# Shaping a minibinder against a Sebaldella MarR regulator

The target is a MarR-family transcriptional regulator from Sebaldella, and the sequence used here may cover just one domain. Its site spans several helices and their connecting loops, mixing hydrophobic side chains with polar and charged groups.

Target sequence: MKLADIIEILSKRFLNYKIHELEKYNAENINVNFFQYIDVIGDMESPTYGELAQKLNLSKPAITAIVNKLIKQNLVYKEQSMTDKRTFYIKLTKNGLKIFNSCRLAHNDLEKYIAEKLTEEEYKQLVHLLCLVIE

The binder has 64 residues and meets the site through its second helix, third helix and tail.

Starting binder: SREKARAATARARTLHQAIERSGKLSKKDKLKAKMELHQALRAELQRLGLTDDEIFPIADSIFN

Every structure and outcome here reflects a computed view of the interface rather than a laboratory measurement. Each trial makes substitutions in the template, the best binder so far, and only a variant predicted to improve on it is carried forward.

## The contact helices and the tail

Trial 1 is M35A+D52F. Binder Met35 nestles among target Leu15, Lys18, Ile19, Leu22, Val32 and Phe35, while binder Asp52 rests against target Leu58. Computed against the template, the pair is strongly negative for binding. No reliable complex emerges. Alanine probably leaves a hydrophobic patch unfilled, although D52F may share the blame.

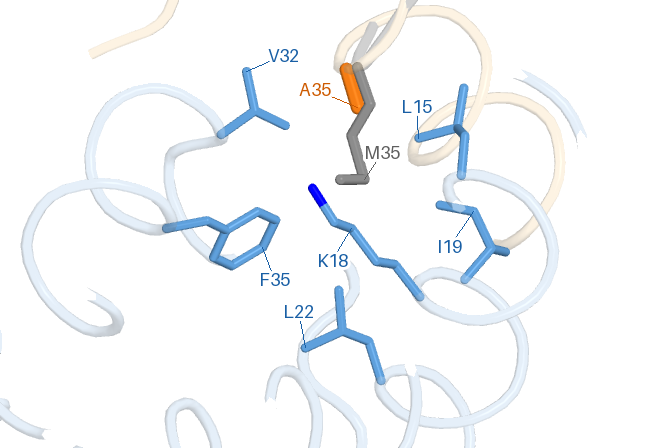
M35A is overlaid on the earlier pose, with the old side chain gray, the new one orange and target residues, including Leu15, Ile19 and Phe35, blue. Dashes in these pictures mark polar contacts in a single prediction; the text counts only contacts that most of the models share.

Trial 2 is K28G+F63R. Binder Lys28 lies against target Ile19 and forms a salt bridge with Glu23; binder Phe63 touches target Val32 and hydrogen-bonds through its backbone to Asn31. Relative to the template, predicted binding deteriorates sharply. The binder's placement becomes uncertain. Glycine cannot make the salt bridge and tends to loosen helices, which may contribute.

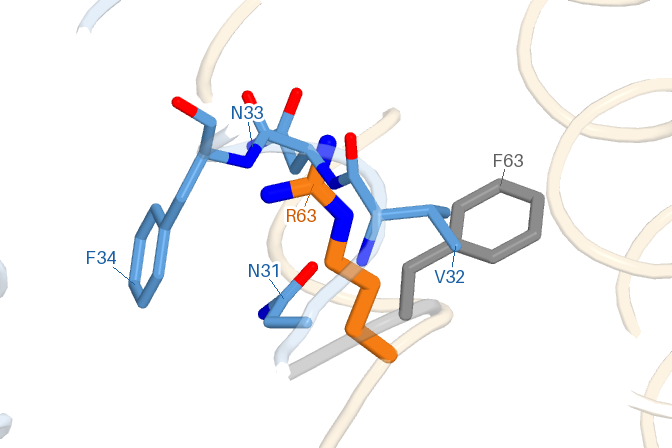
F63R is overlaid on the earlier pose beside target Asn31, Val32, Asn33 and Phe34.

Trial 3, K27R+K34A, changes two binder lysines that only graze the target, Lys27 at target Glu28 and Lys34 at target Glu28 and Val32. The prediction for this pairing with the target is highly unfavorable. No dependable pose results, and such light contacts do not explain the loss.

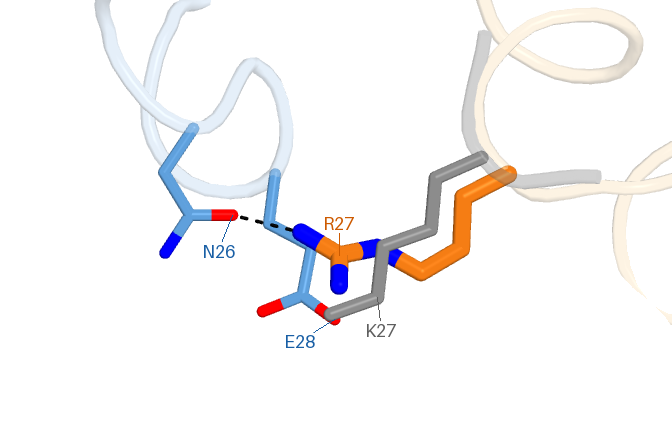
K27R appears with target Asn26 and Glu28.

Trial 4 is F56L+F63M. Binder Phe56 sits against target Tyr37, Ile66 and Lys69, and binder Phe63 against target Val32. Together, the changes decrease predicted affinity. The binding arrangement is unresolved; losing aromatic surface at position 56 is one possible cause.

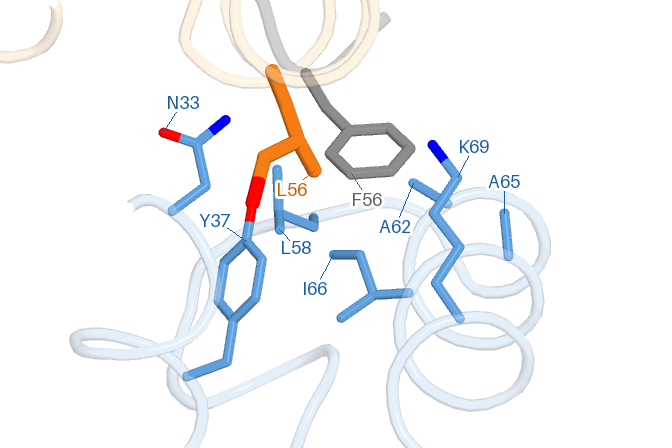
F56L is shown among target residues including Tyr37, Ile66 and Lys69.

Trial 5 is L31V+F63W. Binder Leu31 contacts target Ile19, Glu28 and Phe35, while binder Phe63 meets target Asn31 and Val32. Built from the template, this variant is predicted to be much the weaker binder. It finds no convincing pose. Valine's shorter reach and lower helix propensity may matter, as may tryptophan's bulk.

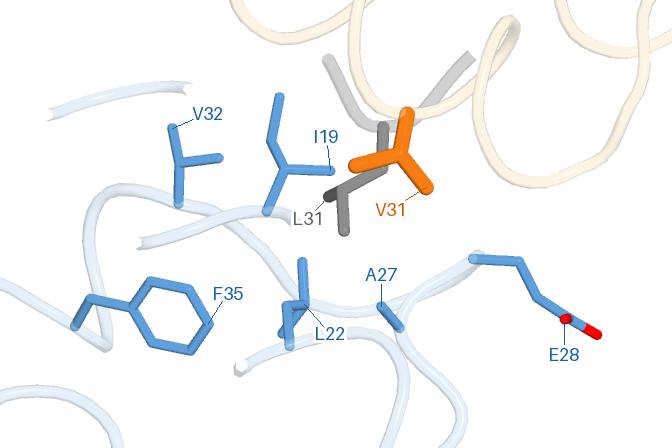
L31V faces target Ile19, Leu22, Glu28 and Phe35.

## The polar rim and the hydrophobic patches

Trial 6, K28R+D52N, replaces the binder lysine beside target Ile19 and Glu23 and the aspartate beside target Leu58. The computed outcome against the template is positive for binding. Binder Arg28 keeps the packing and salt bridge, and Asn52 adds a hydrogen bond to the backbone of target Leu56, although binder Leu31 leaves target Ile19. Unlike aspartate, asparagine can donate a hydrogen bond to a carbonyl, a plausible source of the gain. Both substitutions enter the template.

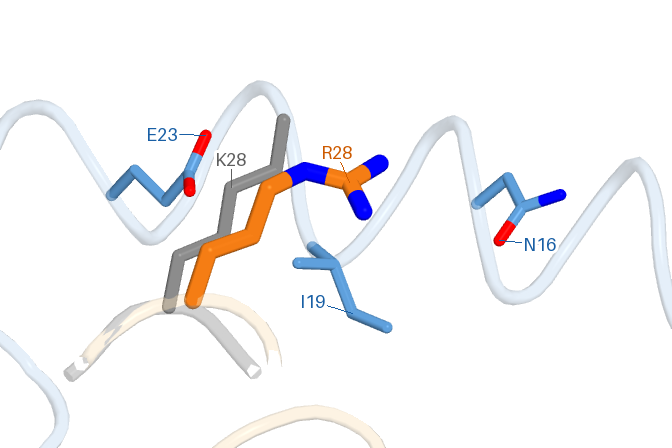
K28R is drawn with target Asn16, Ile19 and Glu23.

Trial 7 is E36R+N64L. Binder Glu36 leans on target Leu15, and binder Asn64 just brushes target Asn31 and Lys69. Modelled binding declines relative to the template. With no trustworthy pose, the contacts cannot show whether the charge reversal or the more hydrophobic terminus is responsible.

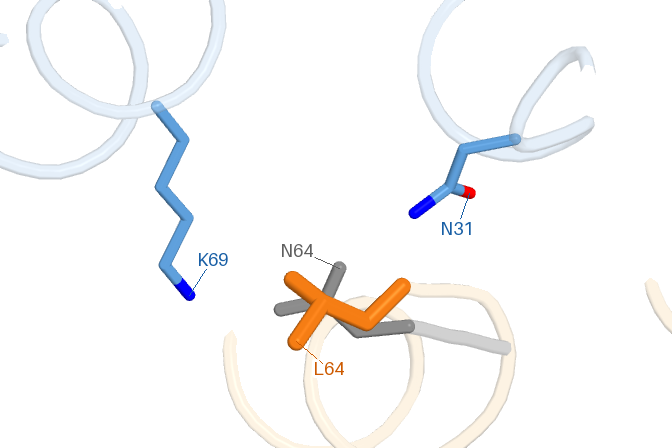
N64L appears beside target Asn31 and Lys69.

Trial 8 is R28I+L31F. Binder Arg28 touches target Ile19 and pairs with Glu23; binder Leu31 touches target Glu28 and Phe35. For this target, the combination is predicted to be unfavorable. Binder Phe31 adds target Leu22 and Val32, while binder Ile28 meets target Glu23 and Glu28 without a salt bridge. Placing a hydrocarbon against those acids may cost more than the ring gains.

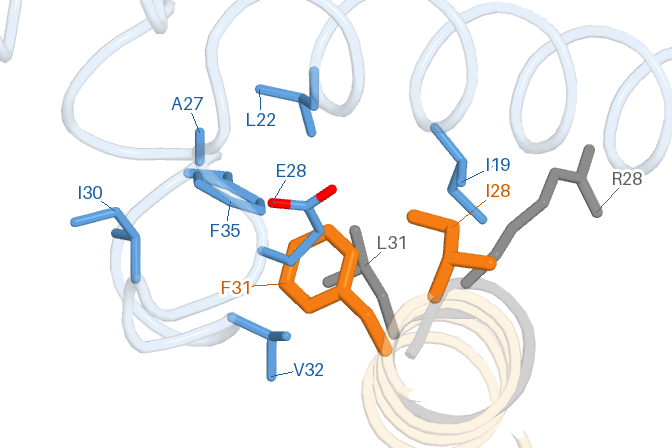
R28I+L31F is shown with target Ile19, Leu22, Glu28, Val32 and Phe35.

Trial 9 is L31F+F56W. Binder Leu31 again starts against target Glu28 and Phe35, and binder Phe56 against target Tyr37 and Ile66. These changes increase the binder's predicted affinity. Its Phe31 spreads onto target Ile19, Leu22, Ala27 and Val32, and its Trp56 covers target Ala62, Ala65 and Ile66. Broader hydrophobic burial seems to outweigh losses elsewhere, including the hydrogen bond from binder Lys32 to target Asn16. Both substitutions are carried forward.

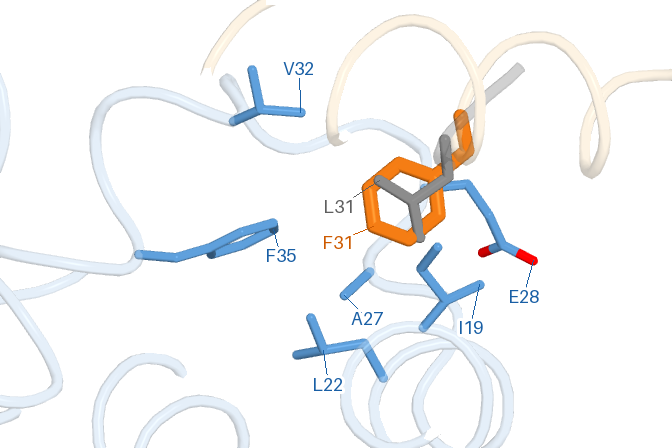
L31F sits among target Ile19, Leu22, Ala27, Glu28, Val32 and Phe35.

## Around target Val32 and Asn33

Trial 10 is H38S+Q39D. Binder His38 contacts target Val32 and hydrogen-bonds to Asn33, while binder Gln39 hydrogen-bonds to target Ser11. The variant is expected to be a stronger binder than the template, and replaces it. Its Ser38 keeps the bond to target Asn33, whereas its Asp39 has no lasting contact. Binder Lys32 regains target Asn16 and binder Arg28 regains target Ile19, though the tail's bond to target Asn31 disappears. Smaller side chains may let the second helix settle better.

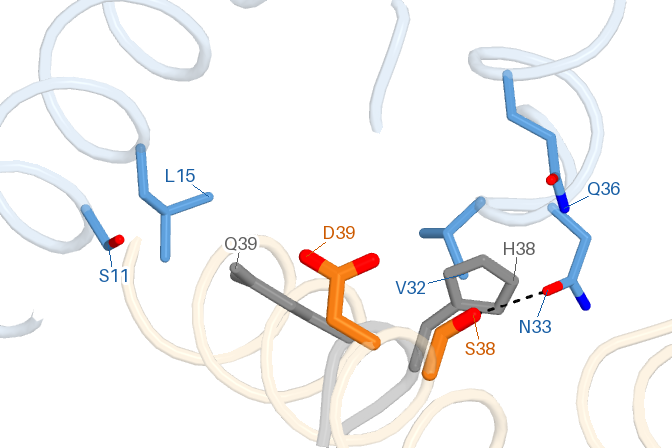
H38S+Q39D is drawn with target Ser11, Leu15, Val32, Asn33 and Gln36.

Trial 11 is F31L+F63G. Binder Phe31 covers the patch around target Ile19, Leu22 and Phe35, and binder Phe63 rests on target Val32. Computed against the template, the result is positive for binding. Binder Leu31 touches only target Ile19 and Phe35, but binder Gly63 forms a backbone-to-backbone hydrogen bond with target Val32, and the backbone of binder Asp60 bonds to target Asn31. A flexible tail may approach more closely. Both substitutions join the template, so a ring at position 31 is evidently dispensable here.

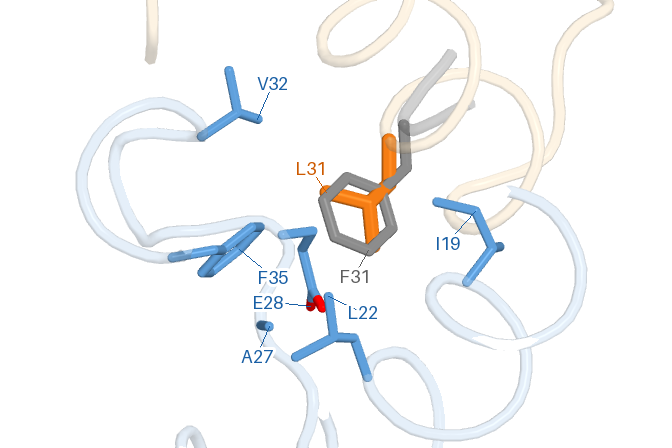
F31L appears with target residues including Ile19, Leu22 and Phe35.

Trial 12 is L31V+M35W. Binder Leu31 and Met35 share target Ile19 and Phe35, and the methionine also reaches target Leu15, Leu22 and Val32. Predicted binding falls relative to the template. Binder Val31 loses target Phe35, binder Trp35 trades target Ile19 for Lys18, and binder Asp60 loses its salt bridge to target Lys69. Redistributing bulk across this patch may shift the whole binder.

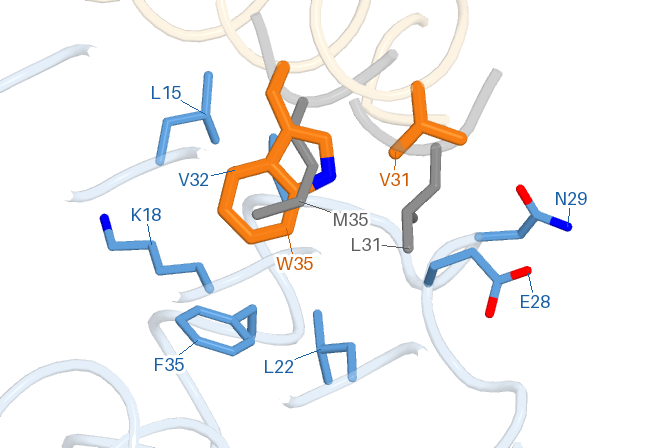
L31V+M35W is shown against target Leu15, Lys18, Leu22, Val32 and Phe35.

## The target's Ser59 loop and the binder's second helix

Trial 13 is K34E+D53S. Binder Lys34 skims target Glu28 and Val32; binder Asp53 rests on target Ser59 and hydrogen-bonds to its side chain and backbone. The modelled effect on the interaction is very unfavorable. Binder Ser53 keeps those bonds but loses the packing, binder Glu34 touches target Val32, and the salt bridge from binder Lys27 to target Glu28 breaks. A new acid near that glutamate may be repelled, and neutral serine may be a poorer acceptor than aspartate.

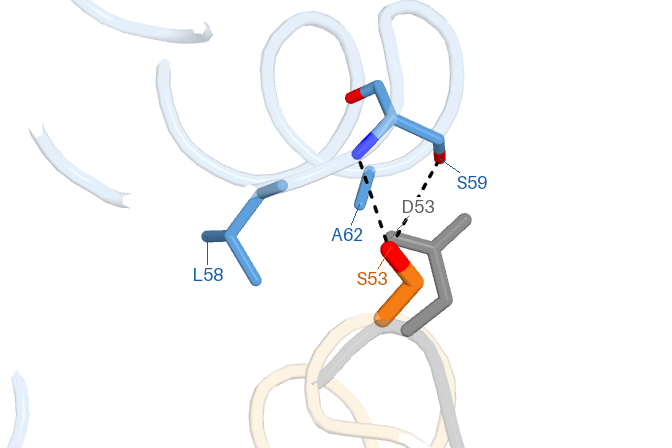
D53S is drawn beside target Leu58, Ser59 and Ala62.

Trial 14, D53Y+N64R, replaces the aspartate bonded to target Ser59 and the terminal asparagine, which lightly touches target Ile30 and Asn31. The changes greatly decrease predicted affinity. No pose is credible. Tyrosine probably cannot reproduce aspartate's compact bonding geometry, though the arginine's role is not separable.

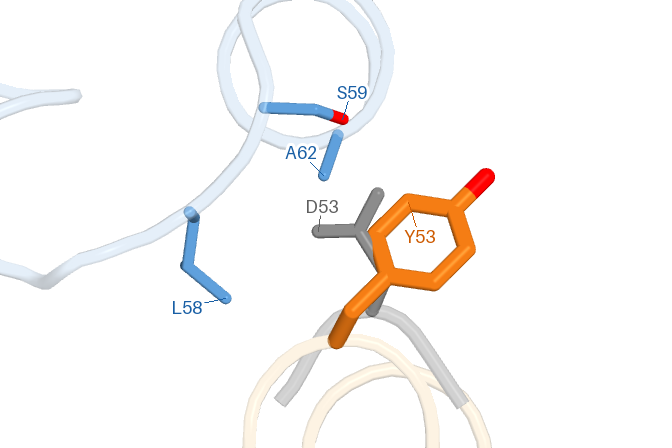
D53Y appears with target Leu58, Ser59 and Ala62.

Trial 15 is S38N+W56F. Binder Ser38 bonds to target Asn33, and binder Trp56 lies across target Ala62, Ala65, Ile66 and Lys69. This variant is modelled as a far weaker binder than the template. Its Asn38 keeps the bond and adds target Val32, while its Phe56 lies on target Tyr37, Leu58 and Ile66. Binder Lys32 loses its bond to target Asn16. Uncovering the alanines and enlarging position 38 could both hurt, consistent with trials 9 and 10.

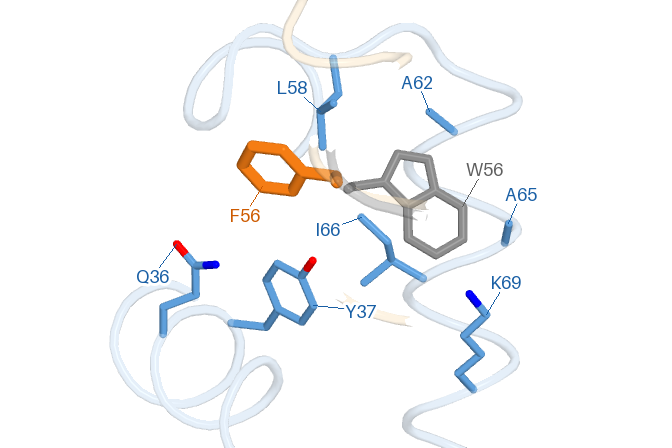
W56F is shown among target Tyr37, Leu58, Ala62, Ala65 and Ile66.

Trial 16 is E36P+S38E. Binder Glu36 touches target Leu15, and binder Ser38 bonds to target Asn33. Against the template, the computed outcome is heavily negative for binding. The proline retains its contact, but binder Glu38 meets target Val32 and Asn33 without a hydrogen bond, and binder Asp60 and Gly63 lose theirs to target Asn31 and Val32. Proline may distort the helix, and glutamate may be too long.

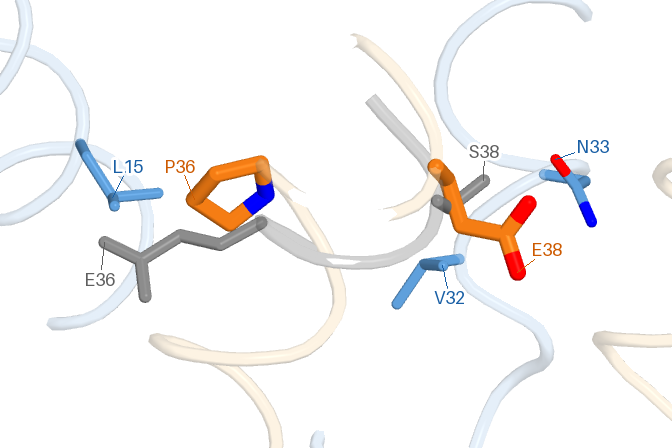
E36P+S38E is drawn with target Leu15, Val32 and Asn33.

Trial 17 is N52R+D53E. Binder Asn52 bonds to the backbone of target Leu56 and Asn57 and touches Leu58, while binder Asp53 holds target Ser59. Expected binding weakens relative to the template. Binder Arg52 keeps only the bond to target Leu56, and binder Glu53 bonds to target Ser59 without packing against it. Longer side chains may fit this loop less snugly.

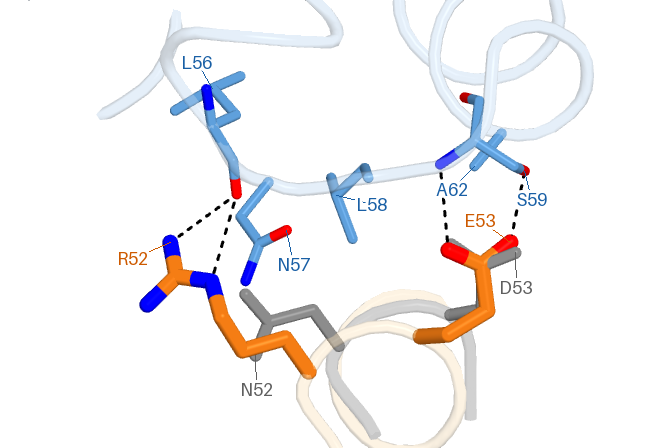
N52R+D53E appears alongside target Leu56, Asn57, Leu58 and Ser59.

Trial 18, E36K+D53E, changes the binder glutamate on target Leu15 and the aspartate on target Ser59. The prediction toward the target is markedly unfavorable. Both new residues keep their partners, but binder Glu53 again loses its packing, and binder Asn52 and Trp56 slip off target Leu58 and Lys69, respectively. Glutamate's extra length may displace the third helix, and the charge reversal may add a cost.

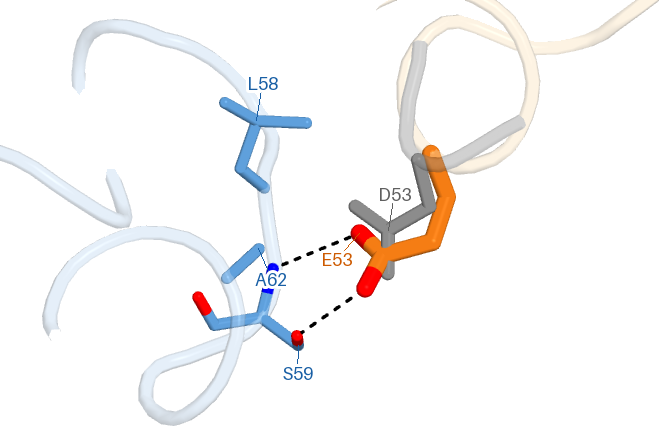
D53E is shown with target Leu58, Ser59 and Ala62.

## The whole interface

The best design is the template from trial 11, predicted to bind far better than the start. It carries K28R+H38S+Q39D+D52N+F56W+F63G, with position 31 back at leucine.

Final binder: SREKARAATARARTLHQAIERSGKLSKRDKLKAKMELSDALRAELQRLGLTNDEIWPIADSIGN

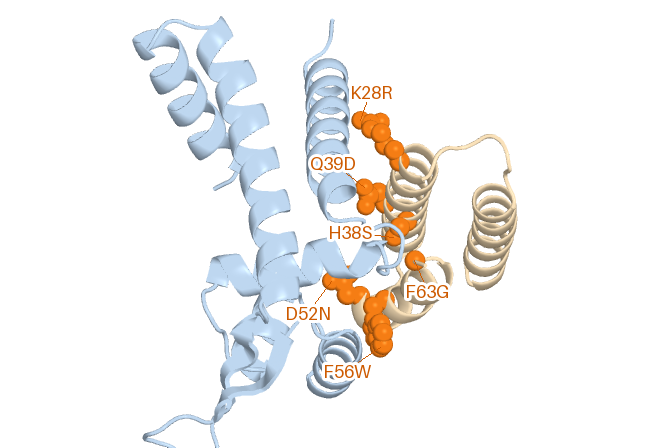
The final complex shows the target in pale blue and the binder in pale orange, with side chains that differ from the start as orange spheres.

Because substitutions come in pairs, preferences at single positions remain inferences. On the binder's second helix, the predictions favor Met35 and leucine or phenylalanine at 31 over the hydrophobic patch around target Ile19 and Phe35. Around them, they favor positive side chains at binder positions 27 and 28 for target Glu28 and Glu23, Lys32 for target Asn16, and a small polar residue at 38 for target Asn33.

On the binder's third helix, they favor compact Asn52 and Asp53 bonding to the target from Leu56 to Ser59, a broad Trp56 over target Ala62, Ala65 and Ile66, and Asp60 opposite target Lys69. Glycine at binder position 63 suits backbone pairing with target Val32. The predictions argue against glycine or proline in the second helix, small side chains at 31 or 35, tryptophan at 35, replacing Lys34 or Glu36, and longer side chains at 38, 52 or 53.